# Fitting a minibinder to a Ralstonia LprI-like protein

A surface that mixes acids, bases and exposed nonpolar groups poses a problem of balance. A binder must displace water and pair with charges whose neighbors often carry the opposite sign. Here a 93-residue minibinder meets such a surface on the lysozyme inhibitor LprI-like N-terminal domain-containing protein from Ralstonia. None of these binders has been made or assayed; all structures and binding effects are predictions.

Target sequence: MRRKLKLLIPLLMCASLTYAADRASCAREESTDRIVACIEAGTYDPCDWGGGPHSFSAAQCGRVSLEIADRTLRATIQRVAQRLRQGNRVATLADFERTQQQWATFRKNYCRFVAGLDPDGSAGNWQVLTSDACEVRLIKARNAELEILIDADY

Starting binder: MSEEAEENAQFMIAYLRMIFKRNDGEQFLDELVEFIREHAESLDEEDAEEFLERIFDFLAKLAEEDPDQLEVLEEMMERVEEIAEEVRERGRR

Predicted complex (target, then binder):
Amino acid sequence: MRRKLKLLIPLLMCASLTYAADRASCAREESTDRIVACIEAGTYDPCDWGGGPHSFSAAQCGRVSLEIADRTLRATIQRVAQRLRQGNRVATLADFERTQQQWATFRKNYCRFVAGLDPDGSAGNWQVLTSDACEVRLIKARNAELEILIDADY
Amino acid sequence: MSEEAEENAQFMIAYLRMIFKRNDGEQFLDELVEFIREHAESLDEEDAEEFLERIFDFLAKLAEEDPDQLEVLEEMMERVEEIAEEVRERGRR
């Protein structure tokens, strides 16, 4: 009978160490890309606050979501640019690149404005989180719009 | 330093790393300083001093690596040292 309990004890200890290692090890990564990859691979989700918000989880959720959304958009931008390049559409490619830069400037400025609408000046990270969430929404909307262009170009 | 204080330092450093990778430090300087202060205030005096020292050392390292953001990093380091002096002053009372 005690042999089954012995096997369960090592398994439970491994699970506990895995949770602690995931949170601690990801925070110790030496670059943003490695931090994001670590969180994506782990069982820890900074956007799932459990029984309530945790200020570091909320801050981390915002920054990680922004990095992932931006990575996706950069890949879609490259696909549009590659199609235009393969079609020898040099002037059109230049127009695309210019409009994307103008949009990125607008995104940053607008989301900072949105963050400034919080009149209470709550905990310091909440304005950054609001801006990050705003940027993620705009990035996802822009990505969807560019995918329509890709799908429509025959 | 307690397990909680060590975890807070590691997460703050990772967060600041992601902030400065996107050049967002100047835009959110005041908000980031207040975020650091809030977490320092949640710790006892000894842990808060070690937490702030870790953040200061990280910012100093980042300032050496990223000269384009040197001015905002130096200002943040100054603000962190001011918080550390506030913590030490409370401990003397």

Each design modifies the reference, meaning the best binder so far, and is compared with it. Substitutions carry forward only when their design becomes the reference.

## The connecting loop

The first design, p.Gln27Arg, alters the loop between the binder's first two helices, where Gln27 rests against target Arg112 and hydrogen-bonds to it through the backbone. The substitution is computed to be favorable, and this design becomes the reference. Arg27 keeps that bond, adds one to the backbone of target Lys108, and forms a salt bridge with Glu135. These gains plausibly outweigh repulsion from the lysine's charge.

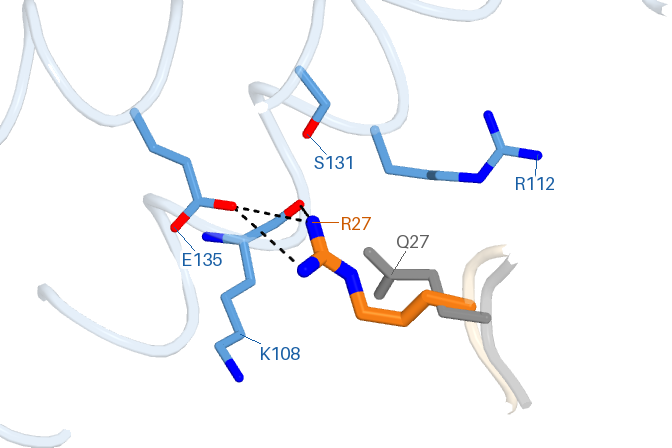
The p.Gln27Arg site, with the old side chain in gray, the new in orange, and target Lys108, Arg112, Ser131 and Glu135 in blue. The close-ups each come from a single predicted structure, whose polar contacts are dashed; the text follows the consensus of the predictions, so the two can differ.

## The helical faces and their charged borders

In p.Met12Lys + p.Glu34Asp, the original methionine lies against target Phe56, while the glutamate only grazes Ser122 and Gly124. The calculation strongly disfavors the pair and finds no reliable binding arrangement. A charge beside the aromatic ring may be responsible, though neither substitution is examined alone.

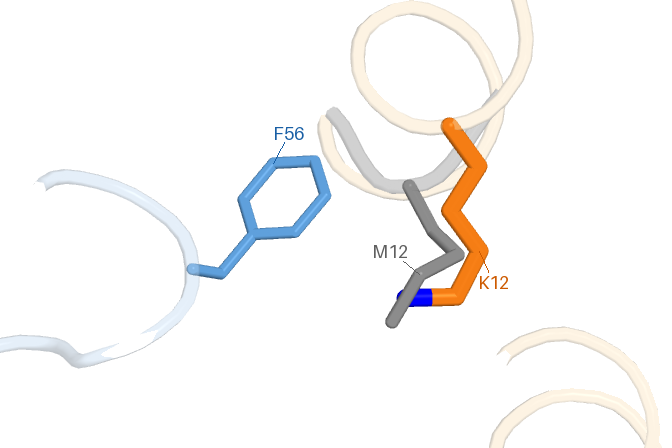
The p.Met12Lys substitution beside target Phe56.

The design p.Met18Asp + p.Arg27Glu replaces a methionine nestled against target Thr32, Ile35 and Arg63, along with the arginine paired with Glu135. It is computed to be highly unfavorable. Asp18 and Glu27 form salt bridges with target Arg63 and Arg112, respectively, but these apparently cannot offset the lost contacts and the approach of Asp18 to target Glu67.

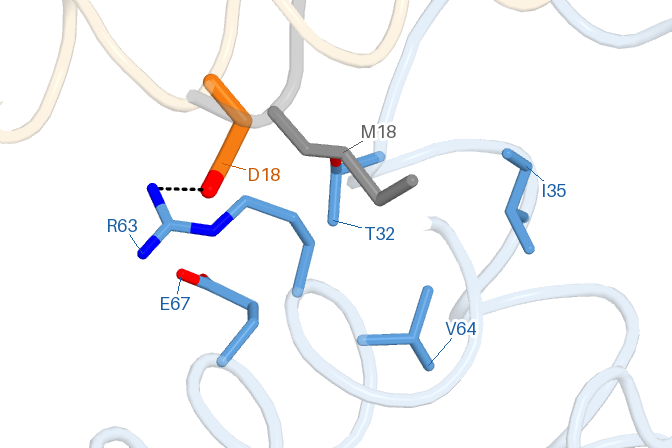
The p.Met18Asp site among target Thr32, Ile35, Arg63, Val64 and Glu67.

Next comes p.Arg17Gln + p.Arg22Gly. Binder Arg17 hydrogen-bonds to the backbone of target Glu30, while Arg22 lies along target Leu66 and pairs with Glu67 and Asp70. The calculation heavily disfavors this design. Both replacements scarcely reach the target, suggesting a loss of polar anchoring, and glycine may also loosen the helix.

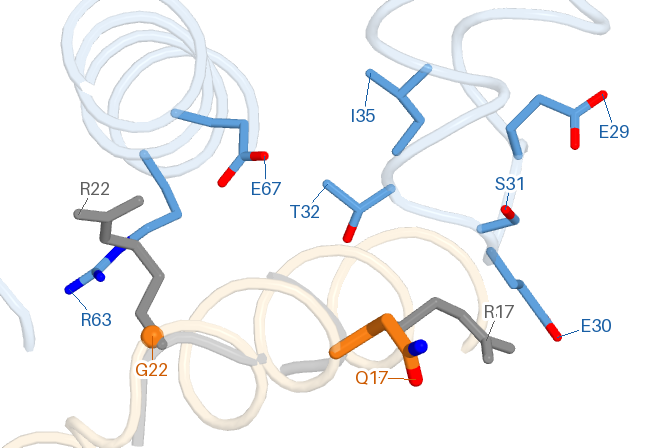
Substitutions p.Arg17Gln + p.Arg22Gly with target Glu30, Thr32, Arg63 and Glu67.

On the second helix, p.Glu31Lys + p.Glu38Leu changes a glutamate that pairs with target Arg112 and touches Gln127, and another that merely brushes Ala123 and Gly124. The combination is computed to be very unfavorable, leaving the binder's placement uncertain. Repulsion between Lys31 and target Arg112 is one possible cause.

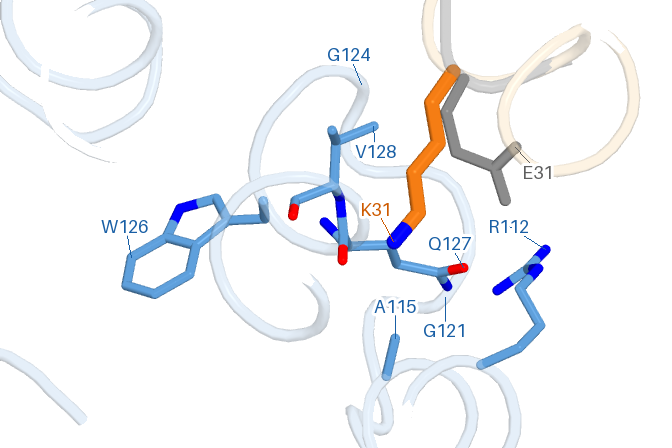
The p.Glu31Lys substitution overlaid on the reference pose, near target Arg112, Trp126, Gln127 and Val128.

The single substitution p.Arg22Ala revisits the partner of target Glu67 and Asp70. It is disfavored by the calculation. Alanine makes only glancing contact with target Arg63 and Lys108, so the cost probably reflects the arginine's missing salt bridges and packing.

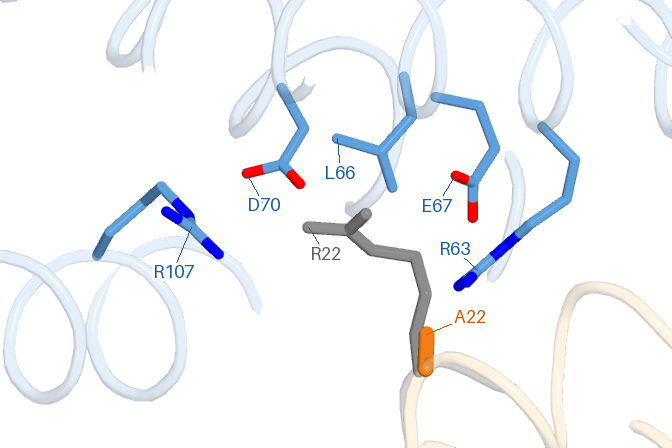
The p.Arg22Ala site with target Arg63, Leu66, Glu67, Asp70 and Arg107.

With p.Ile19Gln + p.Phe35Ser, the residues replaced are an isoleucine against target Arg63 and a ring against Phe56, Ala59 and Asn125. This design is strongly disfavored, and the calculation yields no dependable complex. Polar side chains probably cover these surfaces poorly, although the individual effects cannot be separated.

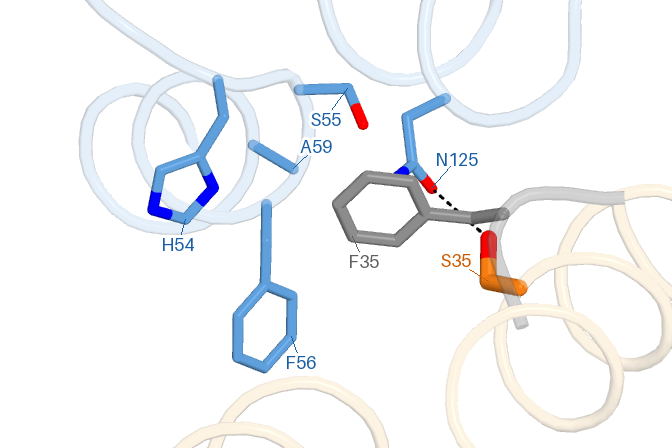
The p.Phe35Ser substitution near target Ser55, Phe56, Ala59 and Asn125.

In p.Lys21Glu + p.Arg22Gln, the outgoing lysine pairs with target Asp33 and Glu67, and the arginine with Glu67 and Asp70. The change is computed to be unfavorable. Glu21 now hydrogen-bonds to target Thr32, and Gln22 to target Arg63 and Glu67. Such bonds seem an incomplete replacement for positive charge over this acidic patch.

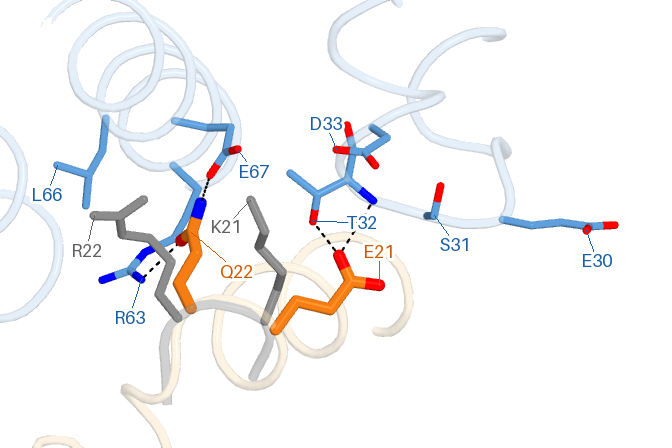
Substitutions p.Lys21Glu + p.Arg22Gln facing target Thr32, Asp33, Arg63 and Glu67.

## The aromatic contacts and their neighbors

The design p.Phe28Leu + p.Phe35Val exchanges a loop ring touching target Arg112, Val128 and Ser131, and the helical ring touching Phe56, Ala59 and Asn125. The calculation disfavors it by a wide margin. Leu28 retains only target Val128 and Val35 only target Phe56, while binder Arg27 loses hydrogen bonds. The smaller side chains likely leave the interface underfilled.

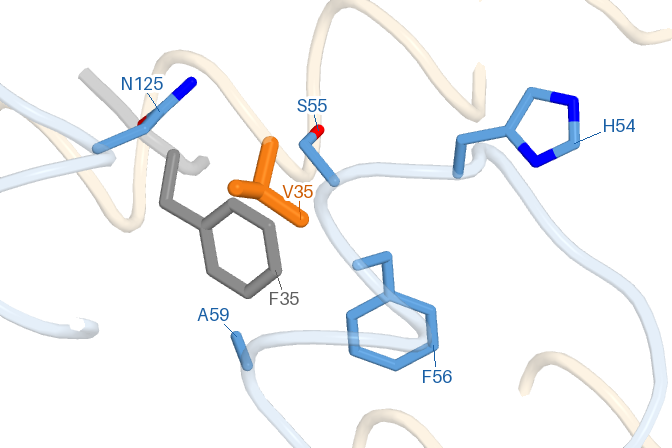
The p.Phe35Val site with target Ser55, Phe56, Ala59 and Asn125.

Back on the first helix, p.Ile19Lys + p.Arg22Met alters the residue resting on target Arg63 and the partner of Glu67 and Asp70. It is computed to be highly unfavorable, with no trustworthy binding geometry. Lys19 may repel target Arg63, and methionine cannot supply salt bridges.

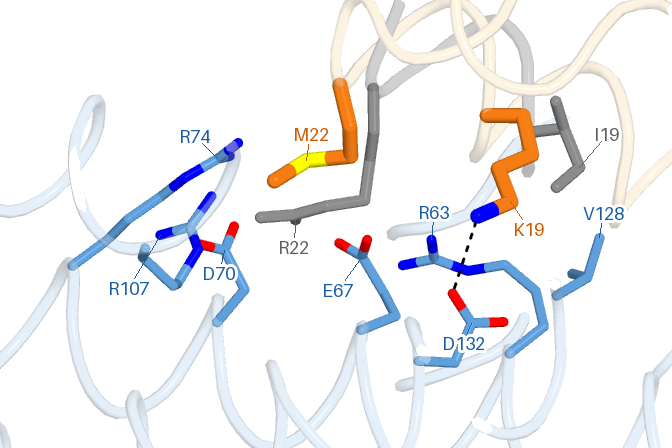
Substitutions p.Ile19Lys + p.Arg22Met near target Arg63, Glu67, Asp70 and Val128.

In p.Tyr15Glu + p.Arg17Tyr, the original tyrosine leans on target Ala59 and Arg63, and the arginine on Glu30 and Ser31. The calculation strongly disfavors the pair and cannot place the binder with confidence. Losing the ring's packing, the arginine's hydrogen bond, or both could account for this.

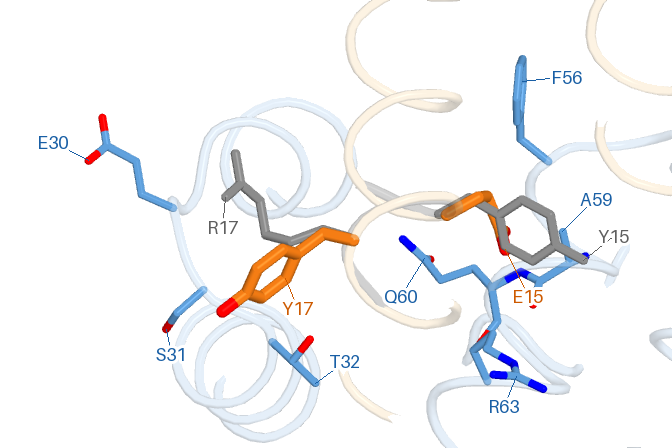
Substitutions p.Tyr15Glu + p.Arg17Tyr overlaid on the reference pose, with target Glu30, Ser31, Ala59 and Arg63.

The substitution p.Phe28Asn changes only the loop ring that meets target Arg112, Val128 and Ser131. It is computed to be very unfavorable. Asparagine hydrogen-bonds to target Arg112 and still touches Val128, but apparently cannot stand in for a broad nonpolar surface.

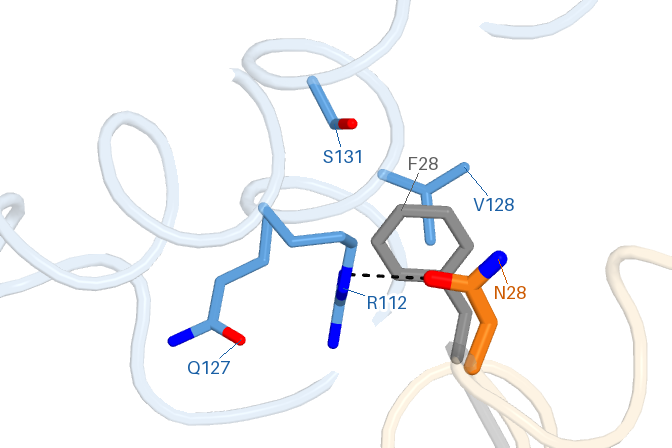
The p.Phe28Asn site among target Arg112, Gln127, Val128 and Ser131.

The design p.Phe28Leu + p.Glu31Trp replaces the same ring together with the glutamate paired with target Arg112. It is computed to be roughly neutral, and the reference stands. Leu28 touches target Val128, Trp31 lies against target Gly124 and Asn125, and binder Phe11 shifts from target Phe56 to Trp49. New packing may offset the losses, or leucine may simply be tolerated here.

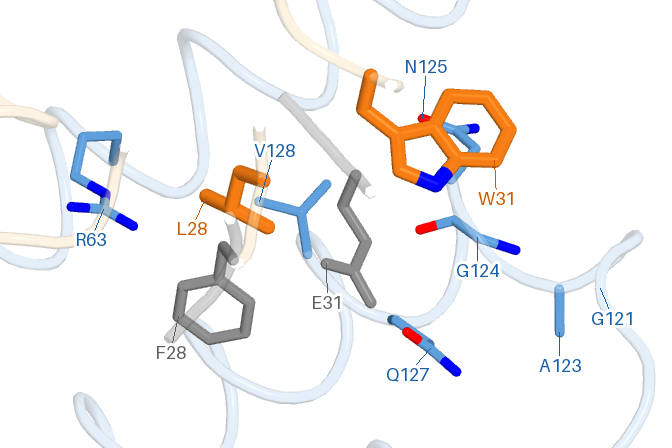
Substitutions p.Phe28Leu + p.Glu31Trp with target Gly124, Asn125, Gln127 and Val128.

## Around target Phe56 and Arg63

In p.Ile19Met + p.His39Val, the outgoing isoleucine contacts target Arg63 and the histidine contacts Phe56. The pair is favored by the calculation and becomes the reference. Both contacts persist, while Met19 also reaches target Val128 and Val39 meets target Pro53. Binder Phe11 leaves target Phe56 for Trp49 and Gly50. Wider nonpolar coverage is a likely explanation, but neither substitution can be credited alone.

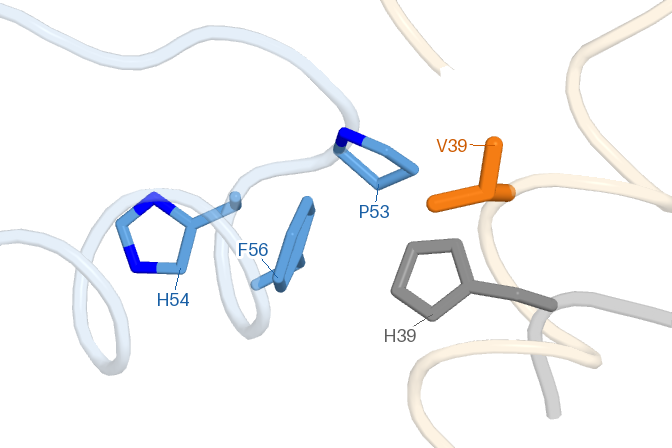
The p.His39Val substitution beside target Pro53, His54 and Phe56.

The design p.Met18Ile changes a methionine that now sits among target Thr32, Arg63, Val64 and Glu67. The calculation disfavors it. Isoleucine misses target Val64, and binder Lys21 loses its salt bridge to target Glu67, suggesting that a shorter, branched chain fits less well.

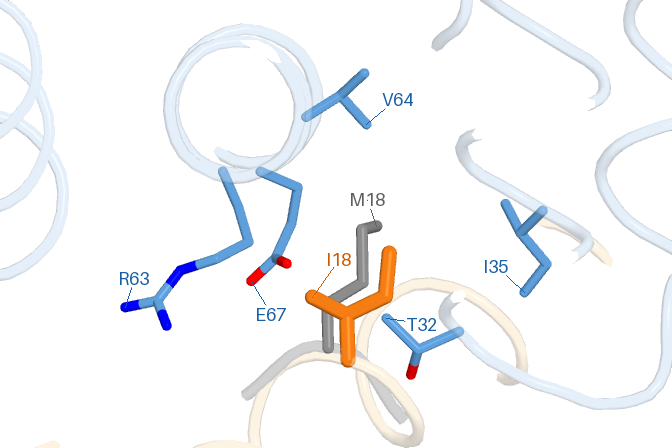
The p.Met18Ile site with target Thr32, Ile35, Arg63, Val64 and Glu67.

## The whole interface

The best design overall carries p.Ile19Met + p.Gln27Arg + p.His39Val and is computed to be far more favorable than the starting binder, with a confidently predicted interface.

Final binder: MSEEAEENAQFMIAYLRMMFKRNDGERFLDELVEFIREVAESLDEEDAEEFLERIFDFLAKLAEEDPDQLEVLEEMMERVEEIAEEVRERGRR

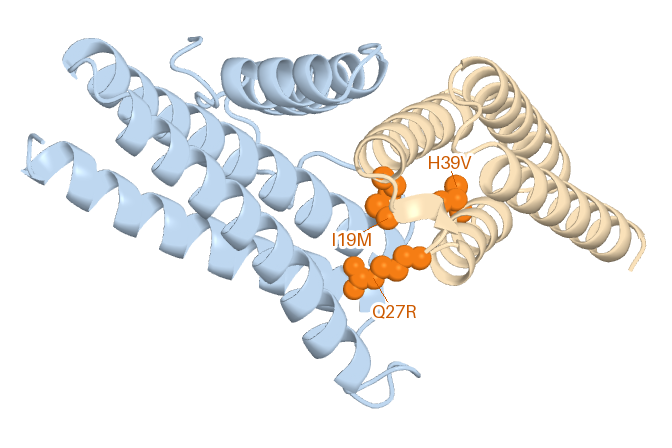
The final complex, with the target in pale blue, the binder in pale orange, and side chains that differ from the start as orange spheres.

The predictions favor broad nonpolar coverage bordered by matched charges. Binder Tyr15 and Phe35 cover target Phe56 and Ala59, with Met12 alongside, although the evidence for each comes from paired substitutions. Position 28 suits a large hydrophobic residue against target Val128, and position 18 a long, flexible methionine reaching target Val64. Binder Met19 and Val39 are favored as a pair.

At the borders, the calculation prefers arginine at position 22, facing target Glu67 and Asp70, with Arg17 and Lys21 as plausible support on the binder. It also prefers arginine to glutamine at position 27, although in the final model that residue hydrogen-bonds to target Ser131 and no longer pairs with Glu135.

The predictions argue against making the packing residues small or polar, stripping positive charge from opposite the acidic patch, and placing lysine next to the target's arginines. On this surface, a new hydrogen bond or salt bridge is not expected to repay the loss of well-fitted packing.